Designing a minibinder against a DUF4952 domain-containing protein from Burkholderiaceae

Cys92 is the most distinctive residue of this site: it sits in a loop of the target directly beside a second cysteine, Cys93. Around the pair lie Phe90 and Val91 on a strand, Ala119, Met120 and Thr122 in loops, and two acidic strand residues, Glu96 and Glu118. The site is therefore a mostly greasy patch with negative charge at its edge. The target is a DUF4952 domain-containing protein from Burkholderiaceae, and the binder is a 74-residue helical minibinder. Everything here, structures and outcomes alike, is computed; nothing has been measured in an assay.

Target sequence: MKALIALCLAVFLNNTAKAEQVPEPPLVCGDFLKQLGLQRPDVKFVSCESLKDAGVWPEALQAVYQVEGKDIAKVENWLVRLAKVKRLRFVCCGWETPNEGMLEDRNGSTFVIGMGGEAMVTERKDFPKIPYLNVYVRHYLYEP

Starting binder sequence: SEEEEVFRQFAEAWKQLLAAAAKNPDPEAAEEVIEAFRQEFRRVREEFRRNGSAGENASEELSRLLASLLRRLQ

Here is the predicted structure of the unmutated complex.
């Protein structure tokens, strides 16, 4: 009698302990596009860095990617569809998207995404002559 | 805004400079001029970030720089 009651209570307590925390793993600097399920072969991961030393506030993690000149227009179209990023604009001293897009993972973490870099061309038809531009994906850490 | 106007002026100057550099037969001279202009833009952008302004005479300074660099490319 006592052993059966103890077994039933242990099983019952295990079942009630299923009122669990959804695991929220810490966000780690890395290939954020892979983490978001948005990888593509023409957007090649380069690095991820903390922007704390660059004076960015709130602190941020930034993943950087390269896009070869032949692929710039396709990747631009993708950013427009994915995140309502506006098209690349000629600026000093290259090309950049005028705004950043917003992305969100399953846990509600937000990322911004944009594209740009230095370039020697002044017309969109010459994008293939650019060695590369960068895509960046940035996650701002929680405020202190 | 002041920043938008100054940056627009830099973009117009950049376009002129690239056109002139493309005509220059000395690629090393062209590269030096291009880099000098990029450095000045970086300086001005940092001034706006730090101080909210690029100084009283930013447009005049840009015009003089552009004229000087275009002369080096002739």
């Amino acid at each position: 009698m006592k052993a059966l009651i103890a077994l039933c209570l242990a099983v019952f307590l295990n079942n009630t302990a299923k009122a669990e925390q959804v695991p929220e793993p810490p966000l780690v600097c890395g290939d954020f596009l892979k983490q978001l399920g948005l990888q593509r072969p023409d957007v090649k991961f380069v690095s991820c860095e903390s922007l704390k030393d660059a004076g960015v506030w709130p602190e941020a993690l930034q993943a950087v990617y390269q896009v070869e000149g032949k692929d710039i227009a396709k990747v631009e179209n993708w950013l427009v569809r994915l995140a309502k990023v506006k098209r690349l604009r000629f600026v000093c001293c290259g090309w950049e998207t005028p705004n950043e897009g917003m992305l969100e993972d399953r846990n509600g973490s937000t990322f911004v995404i944009g594209m740009g870099g230095e370039a020697m061309v002044t017309e969109r038809k010459d994008f293939p002559k650019i060695p590369y531009l960068n895509v960046y994906v940035r996650h701002y850490l929680y405020e202190p | 805004s002041e920043e938008e106007e100054v940056f627009r002026q830099f973009a117009e100057a950049w376009k002129q400079l690239l056109a002139a550099a493309a005509k220059n037969p000395d690629p090393e001279a062209a590269e030096e001029v291009i880099e000098a202009f990029r450095q000045e833009f970086r300086r001005v952008r940092e001034e706006f970030r730090r101080n909210g302004s690029a100084g009283e005479n930013a447009s005049e300074e840009l015009s003089r720089l552009l004229a000087s660099l275009l002369r080096r490319l002739q």

In the starting model, helices 1 and 2 of the binder face the site. Phe10, Ala11, Trp14, Lys15 and Leu18 come from helix 1, and Ile34, Phe37, Arg38, Phe41 and Arg42 from helix 2. This design is the first baseline. Each trial changes the current baseline, which is replaced only when a variant is predicted to do better.

Trial 1. Problem: What happens when Leu18Asn on helix 1 is combined with Phe41Trp on helix 2? Solution: The double mutant is predicted to bind far more weakly, and the baseline stays. In the baseline, the binder's Leu18 rests against the target's Met120, while its Phe41 covers Cys92 and Cys93. With both mutations the model no longer settles on a pose it can trust, so the new contacts cannot be read. Polar asparagine is probably a poor partner for greasy Met120, but the two mutations arrive together and the blame cannot be divided.

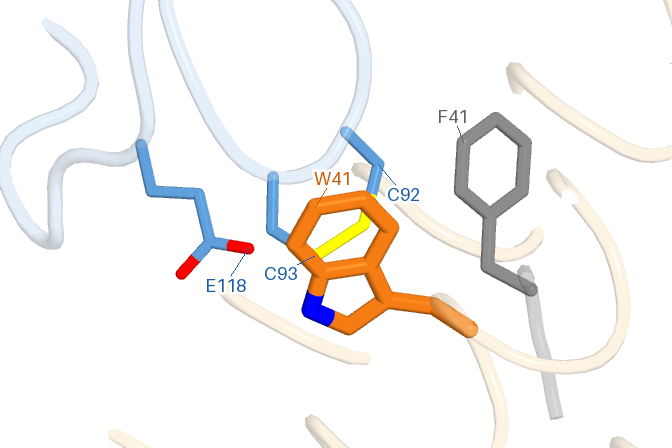
Close-up of Phe41Trp, with the old side chain gray, the new one orange and the target's Cys92, Cys93 and Glu118 blue. Each close-up shows one of several predicted models, with close polar atoms joined by dashes; the text goes by what most predictions agree on, which may be fewer bonds.

Trial 2. Problem: Can the long, positively charged Arg38 on helix 2 be cut back to a small one, Arg38Ala? Solution: It comes out far behind in the prediction, so the baseline is unchanged. The binder's Arg38 lies against the target's Cys93 and Glu118 and forms a salt bridge with Glu118. With alanine, no reliable pose emerges. A likely reason is that alanine has neither the length nor the polarity to engage an acidic residue.

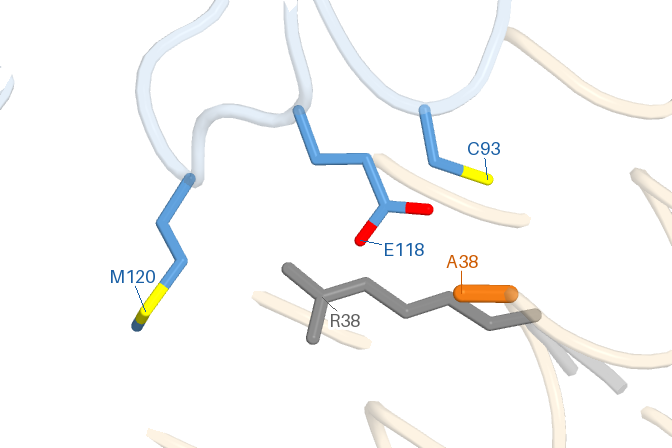
Close-up of Arg38Ala, with the target's Cys93, Glu118 and Met120.

Trial 3. Problem: How does the design respond to Lys15Thr, which puts a short, neutral side chain on helix 1? Solution: The variant scores far below the baseline, which is kept. The binder's Lys15 lies along the target's Phe90, and after the mutation the predicted pose is lost. Threonine is shorter than lysine and carries no charge; either loss could plausibly matter here.

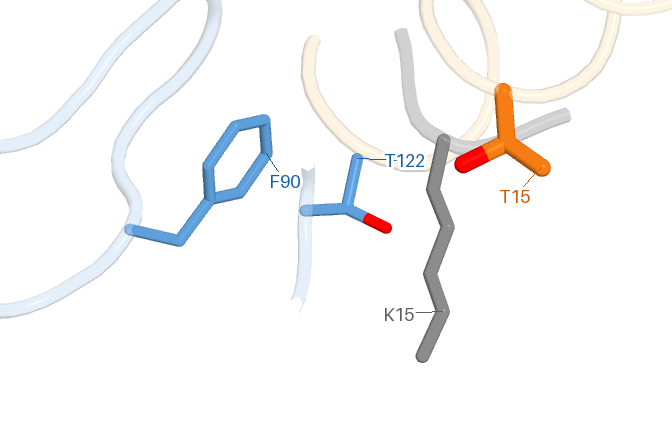
Close-up of Lys15Thr, with the target's Phe90 and Thr122.

Trial 4. Problem: Does a larger aromatic ring help on helix 2, as in Phe37Trp? Solution: The prediction puts it level with the baseline, which is retained. The binder's Phe37 sits firmly on the target's Cys92 and Cys93, whereas Trp37 makes only light contact with them. Elsewhere, the binder's Phe7 and Phe41 pick up the target's Val91, while Phe41 lets go of Cys93. Gains and losses seem roughly to cancel, perhaps because the larger ring fits less closely over the cysteines.

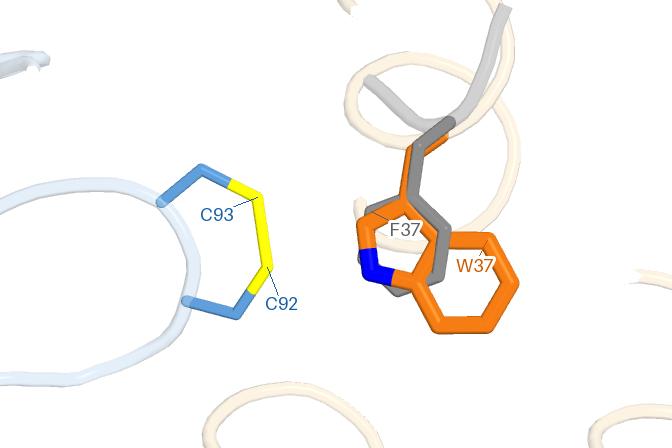
Close-up of Phe37Trp, with the target's Cys92 and Cys93.

Trial 5. Problem: Two aromatic residues on helix 1 change at once, Phe7Glu and Trp14Tyr; what is the combined effect? Solution: The pair is predicted to bind more tightly and becomes the new baseline. Phe7 had no steady contact with the target, and Glu7 only grazes Arg89 and Cys92. Trp14 covered the target's Phe90, Cys92, Cys93 and Met120; Tyr14 keeps the first three and adds a hydrogen bond to the backbone of Ala119. The binder's Ile34 loses its hold on Met120. The new hydrogen bond may contribute to the gain, but this trial does not separate the two mutations.

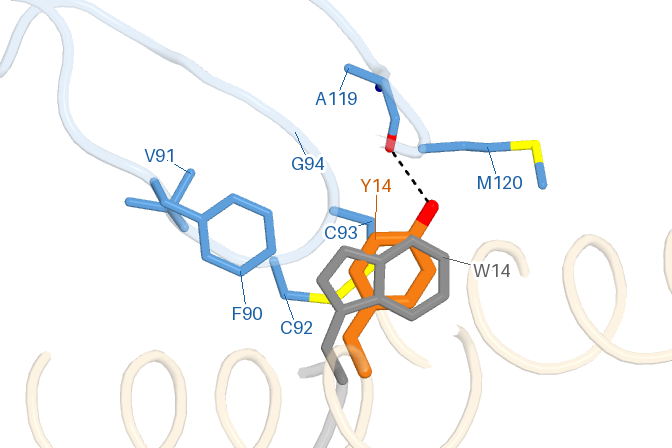
Close-up of Trp14Tyr, with the target's Phe90, Val91, Cys92, Cys93, Gly94, Ala119 and Met120.

Trial 6. Problem: Position 38 is revisited with Arg38Asn, a short polar residue without charge; is that enough? Solution: It is predicted to perform about as well as the baseline, so nothing is carried forward. Asn38 still touches the target's Glu118 but gives up the salt bridge and the contact with Cys93. At the same time the binder's Ile34 regains Met120 and its Ala11 loses Val91. A polar side chain can presumably still sit comfortably beside Glu118, even without a charge.

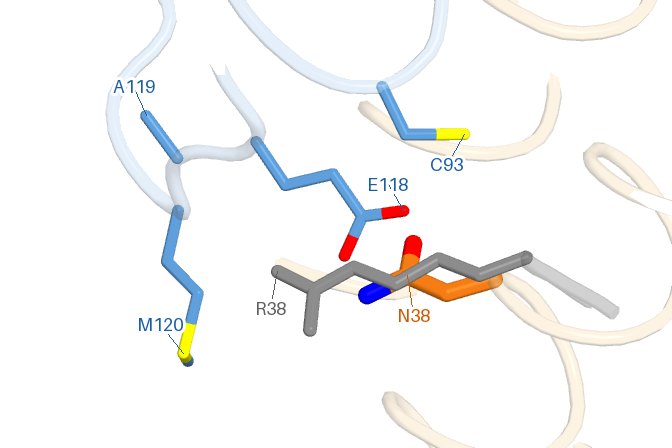
Close-up of Arg38Asn, with the target's Cys93, Glu118, Ala119 and Met120.

Trial 7. Problem: What if the neutral polar residue is slightly longer, as in Arg38Gln? Solution: This variant comes out ahead in the prediction and is the new baseline. Gln38 rests on the target's Glu118 without a salt bridge, Ile34 again reaches Met120, and Ala11 drops Val91. These are the same changes listed for asparagine, so the contacts do not explain why glutamine does better. Its extra length is a possible reason.

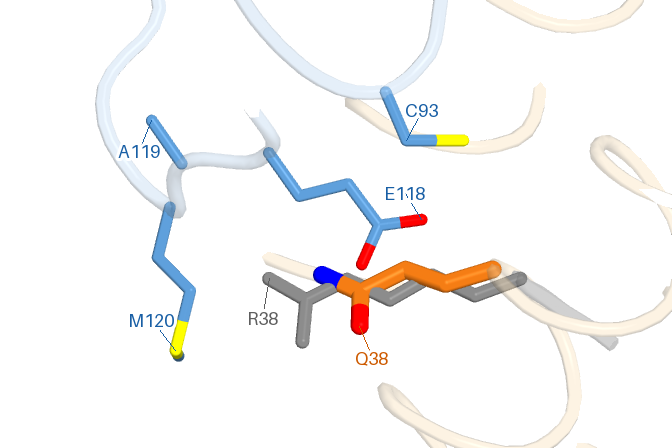
Close-up of Arg38Gln, with the target's Cys93, Glu118, Ala119 and Met120.

Trial 8. Problem: Are two positively charged residues interchangeable on helix 2, as Arg42Lys asks? Solution: Lysine is predicted to bind more weakly, and the baseline remains. Both the binder's Arg42 and its replacement, Lys42, form a salt bridge with the target's Glu118, so the listed contact does not account for the drop. Arginine's larger charged group may simply suit the acidic partner better.

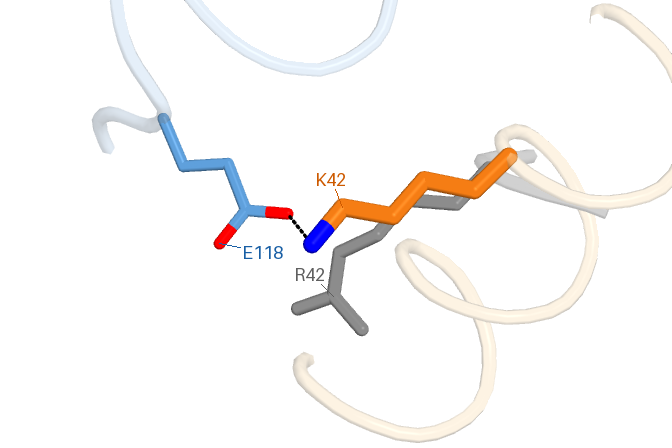
Close-up of Arg42Lys, with the target's Glu118.

Trial 9. Problem: How do Glu7His on helix 1 and Phe41Trp on helix 2 fare together? Solution: The combination falls far below the baseline in the prediction and is dropped. In the baseline, the binder's Glu7 now lies against the target's Val91, and Phe41 covers Cys92 and Cys93. The double mutant yields no dependable pose. Histidine removes a negative charge and tryptophan adds bulk, but nothing here shows which change does the harm.

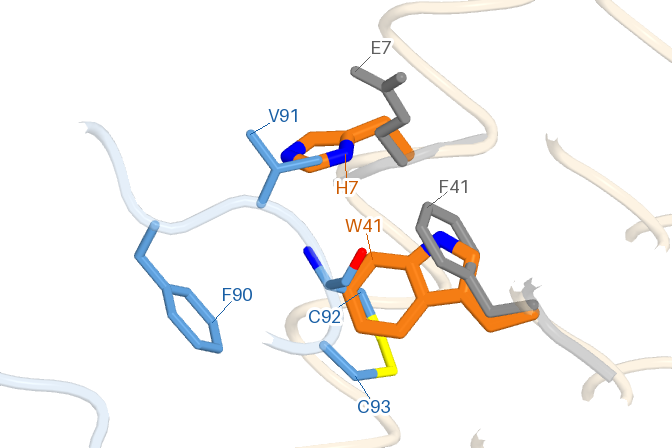
Close-up of Glu7His and Phe41Trp, the variant laid onto the earlier design's pose, with the target's Phe90, Val91, Cys92 and Cys93.

Trial 10. Problem: Does Glu61Asn, on helix 3, make any difference? Solution: Hardly any: the two designs are predicted to be about equal, and the baseline stands. Neither Glu61 nor Asn61 has a steady contact with the target. A change of charge this far from the interface would be expected to have little effect.

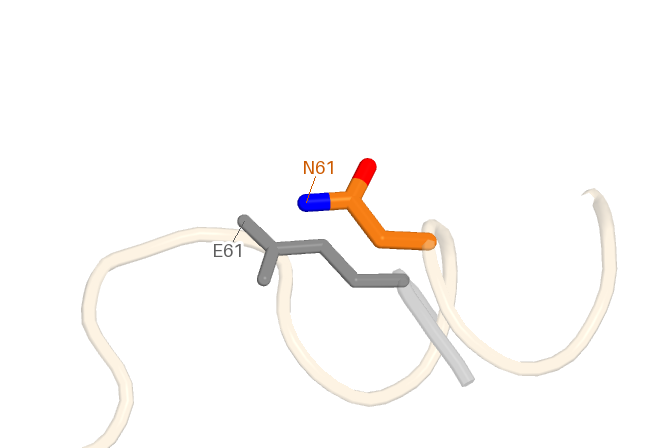
Close-up of Glu61Asn; no target residue is close enough to be drawn.

Trial 11. Problem: Could a greasy side chain replace the charged one at position 15, as in Lys15Leu? Solution: The model ranks it far behind, leaving the baseline in place. The binder's Lys15 lies against the target's Phe90 and Thr122, and with leucine the pose can no longer be trusted. Leucine is greasy enough for Phe90 but lacks lysine's charge and some of its length, which may be what is missed.

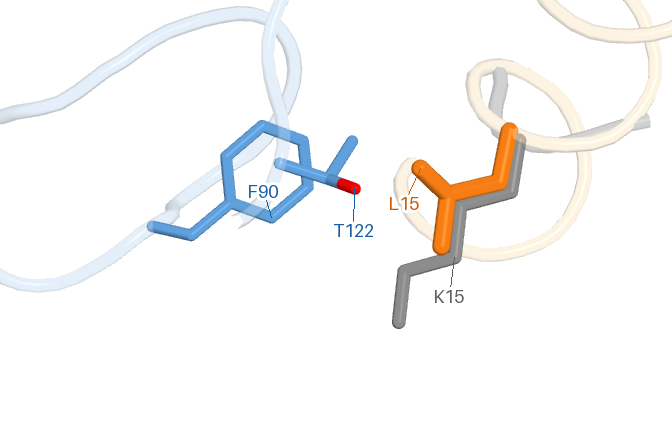
Close-up of Lys15Leu, the variant laid onto the earlier design's pose, with the target's Phe90 and Thr122.

Trial 12. Problem: What does Tyr14Arg do, trading a ring for a long, charged chain? Solution: Predicted binding is far weaker, and the baseline is kept. Tyr14 covers the target's Phe90, Cys92 and Cys93 and hydrogen-bonds to the backbone of Ala119. The arginine variant gives no convincing pose. Placing a charge where an aromatic ring met a greasy surface is the probable cost.

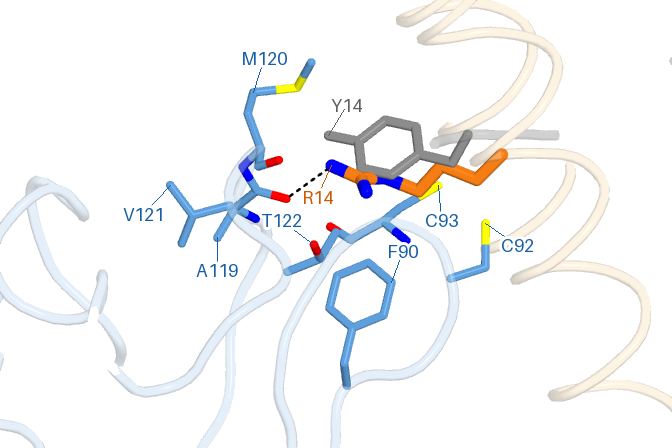
Close-up of Tyr14Arg, with the target's Phe90, Cys92, Cys93, Ala119, Met120, Val121 and Thr122.

Trial 13. Problem: Now Tyr14Trp restores the original tryptophan by itself; how does it compare? Solution: It scores far below the baseline, which does not change. Trp14 holds the target's Phe90, Cys92 and Cys93 and adds Met120, and the binder's Ala11 regains Val91. What disappears is the hydrogen bond to Ala119, a plausible source of the loss. This trial isolates position 14 and favors tyrosine there, at least in this later background.

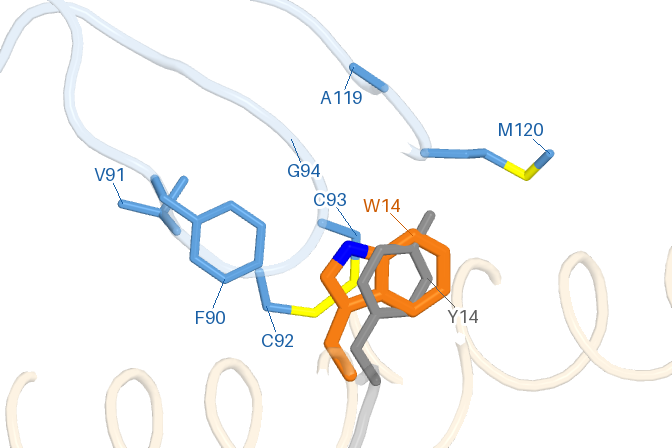
Close-up of Tyr14Trp, with the target's Phe90, Val91, Cys92, Cys93, Gly94, Ala119 and Met120.

Trial 14. Problem: Can helix 2 accept an acidic residue in place of a greasy one, Ile34Glu? Solution: The prediction is much worse, and the baseline holds. Both the binder's Ile34 and its replacement, Glu34, lie against the target's Met120, so the contact survives while its character changes. A negative charge beside a greasy methionine is likely unfavorable.

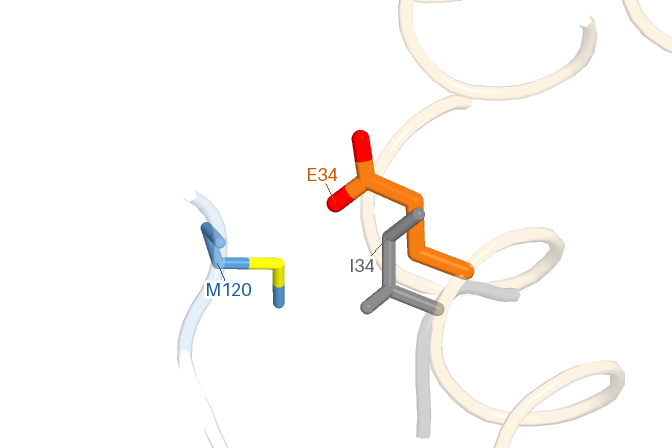
Close-up of Ile34Glu, with the target's Met120.

Trial 15. Problem: What follows when Ala11Val and Lys15Leu are made together on helix 1? Solution: The double mutant is predicted to be about level with the baseline, which stays, but the binder docks differently. Ala11 only brushed the target's Phe90 and Cys92, whereas Val11 lies on Pro58 and Tyr140. Lys15 met Phe90 and Thr122, whereas Leu15 meets Met102 and Thr110. Greasier side chains may favor this other surface, so the result says little about the original site.

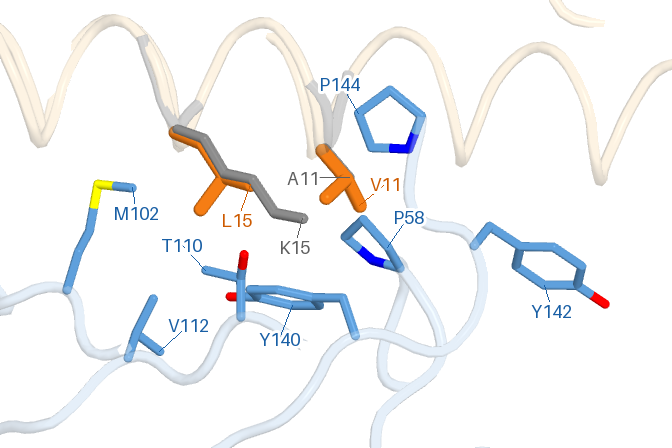
Close-up of Ala11Val and Lys15Leu, the old binder laid onto the new pose, with the target's Pro58, Met102, Thr110, Val112, Tyr140, Tyr142 and Pro144.

Trial 16. Problem: What if position 11 is made smaller instead, with Ala11Gly? Solution: The glycine variant is predicted to bind more tightly and becomes the baseline. Gly11 brushes the target's Phe90 and Cys92 just as lightly as Ala11 did. The contacts therefore do not explain the gain, though less bulk close to the target may help.

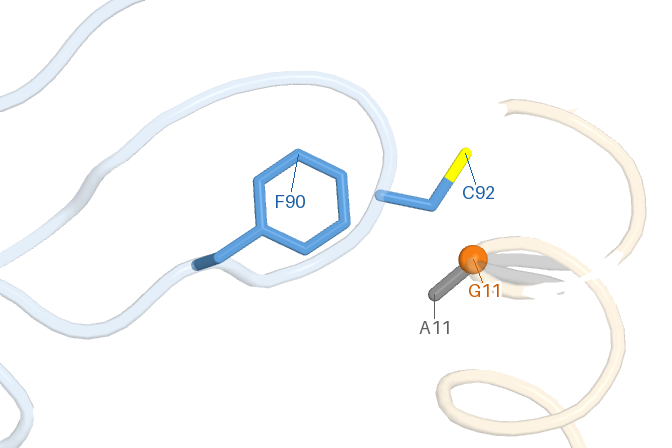
Close-up of Ala11Gly, with the target's Phe90 and Cys92.

The best design overall is the one from trial 16, which carries Phe7Glu, Ala11Gly, Trp14Tyr and Arg38Gln. It is predicted to bind far more tightly than the starting design, in a pose the model is confident about.

Final binder sequence: SEEEEVERQFGEAYKQLLAAAAKNPDPEAAEEVIEAFQQEFRRVREEFRRNGSAGENASEELSRLLASLLRRLQ

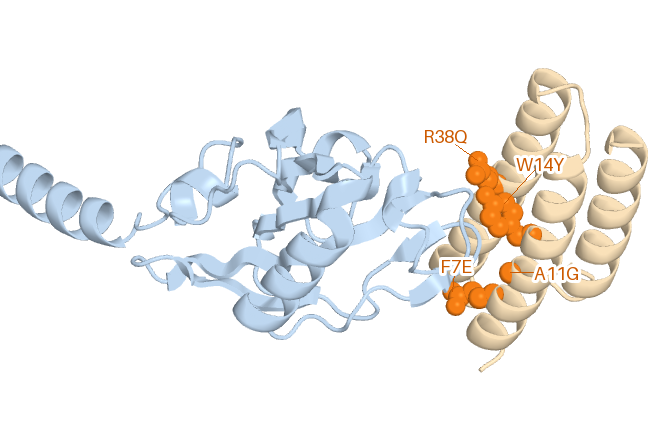
The whole final complex, target pale blue and binder pale orange, with the side chains that differ from the start as orange spheres.

What does this target want from a binder? The predictions favor an aromatic core over the target's cysteine pair: Phe10 on Cys92, Phe37 and Phe41 on both cysteines, and Tyr14 on both plus Phe90. Position 14 is the clearest lesson, since tyrosine, with its hydrogen bond to Ala119, is favored over both tryptophan and arginine. At position 37 tryptophan brings no gain; at 41 it appears only in failing pairs, so its own effect stays open.

Near Met120, position 34 favors greasy isoleucine over glutamate. Leu18 probably serves the same purpose, though its replacement was tried only alongside another mutation. Lysine suits position 15, beside Phe90 and Thr122; threonine or leucine alone does badly there. Position 11 does best with tiny glycine.

Toward the acidic edge, arginine is preferred to lysine at position 42, facing Glu118, and Arg45 forms a salt bridge with Glu96 in the final model. Position 38 needs a polar side chain but not a charge: glutamine leads, asparagine matches arginine, and alanine fails. Glu7 belongs to the best design, but its separate contribution is unknown. The main things to avoid are charge against the greasy center and the loss of polar reach beside Glu118.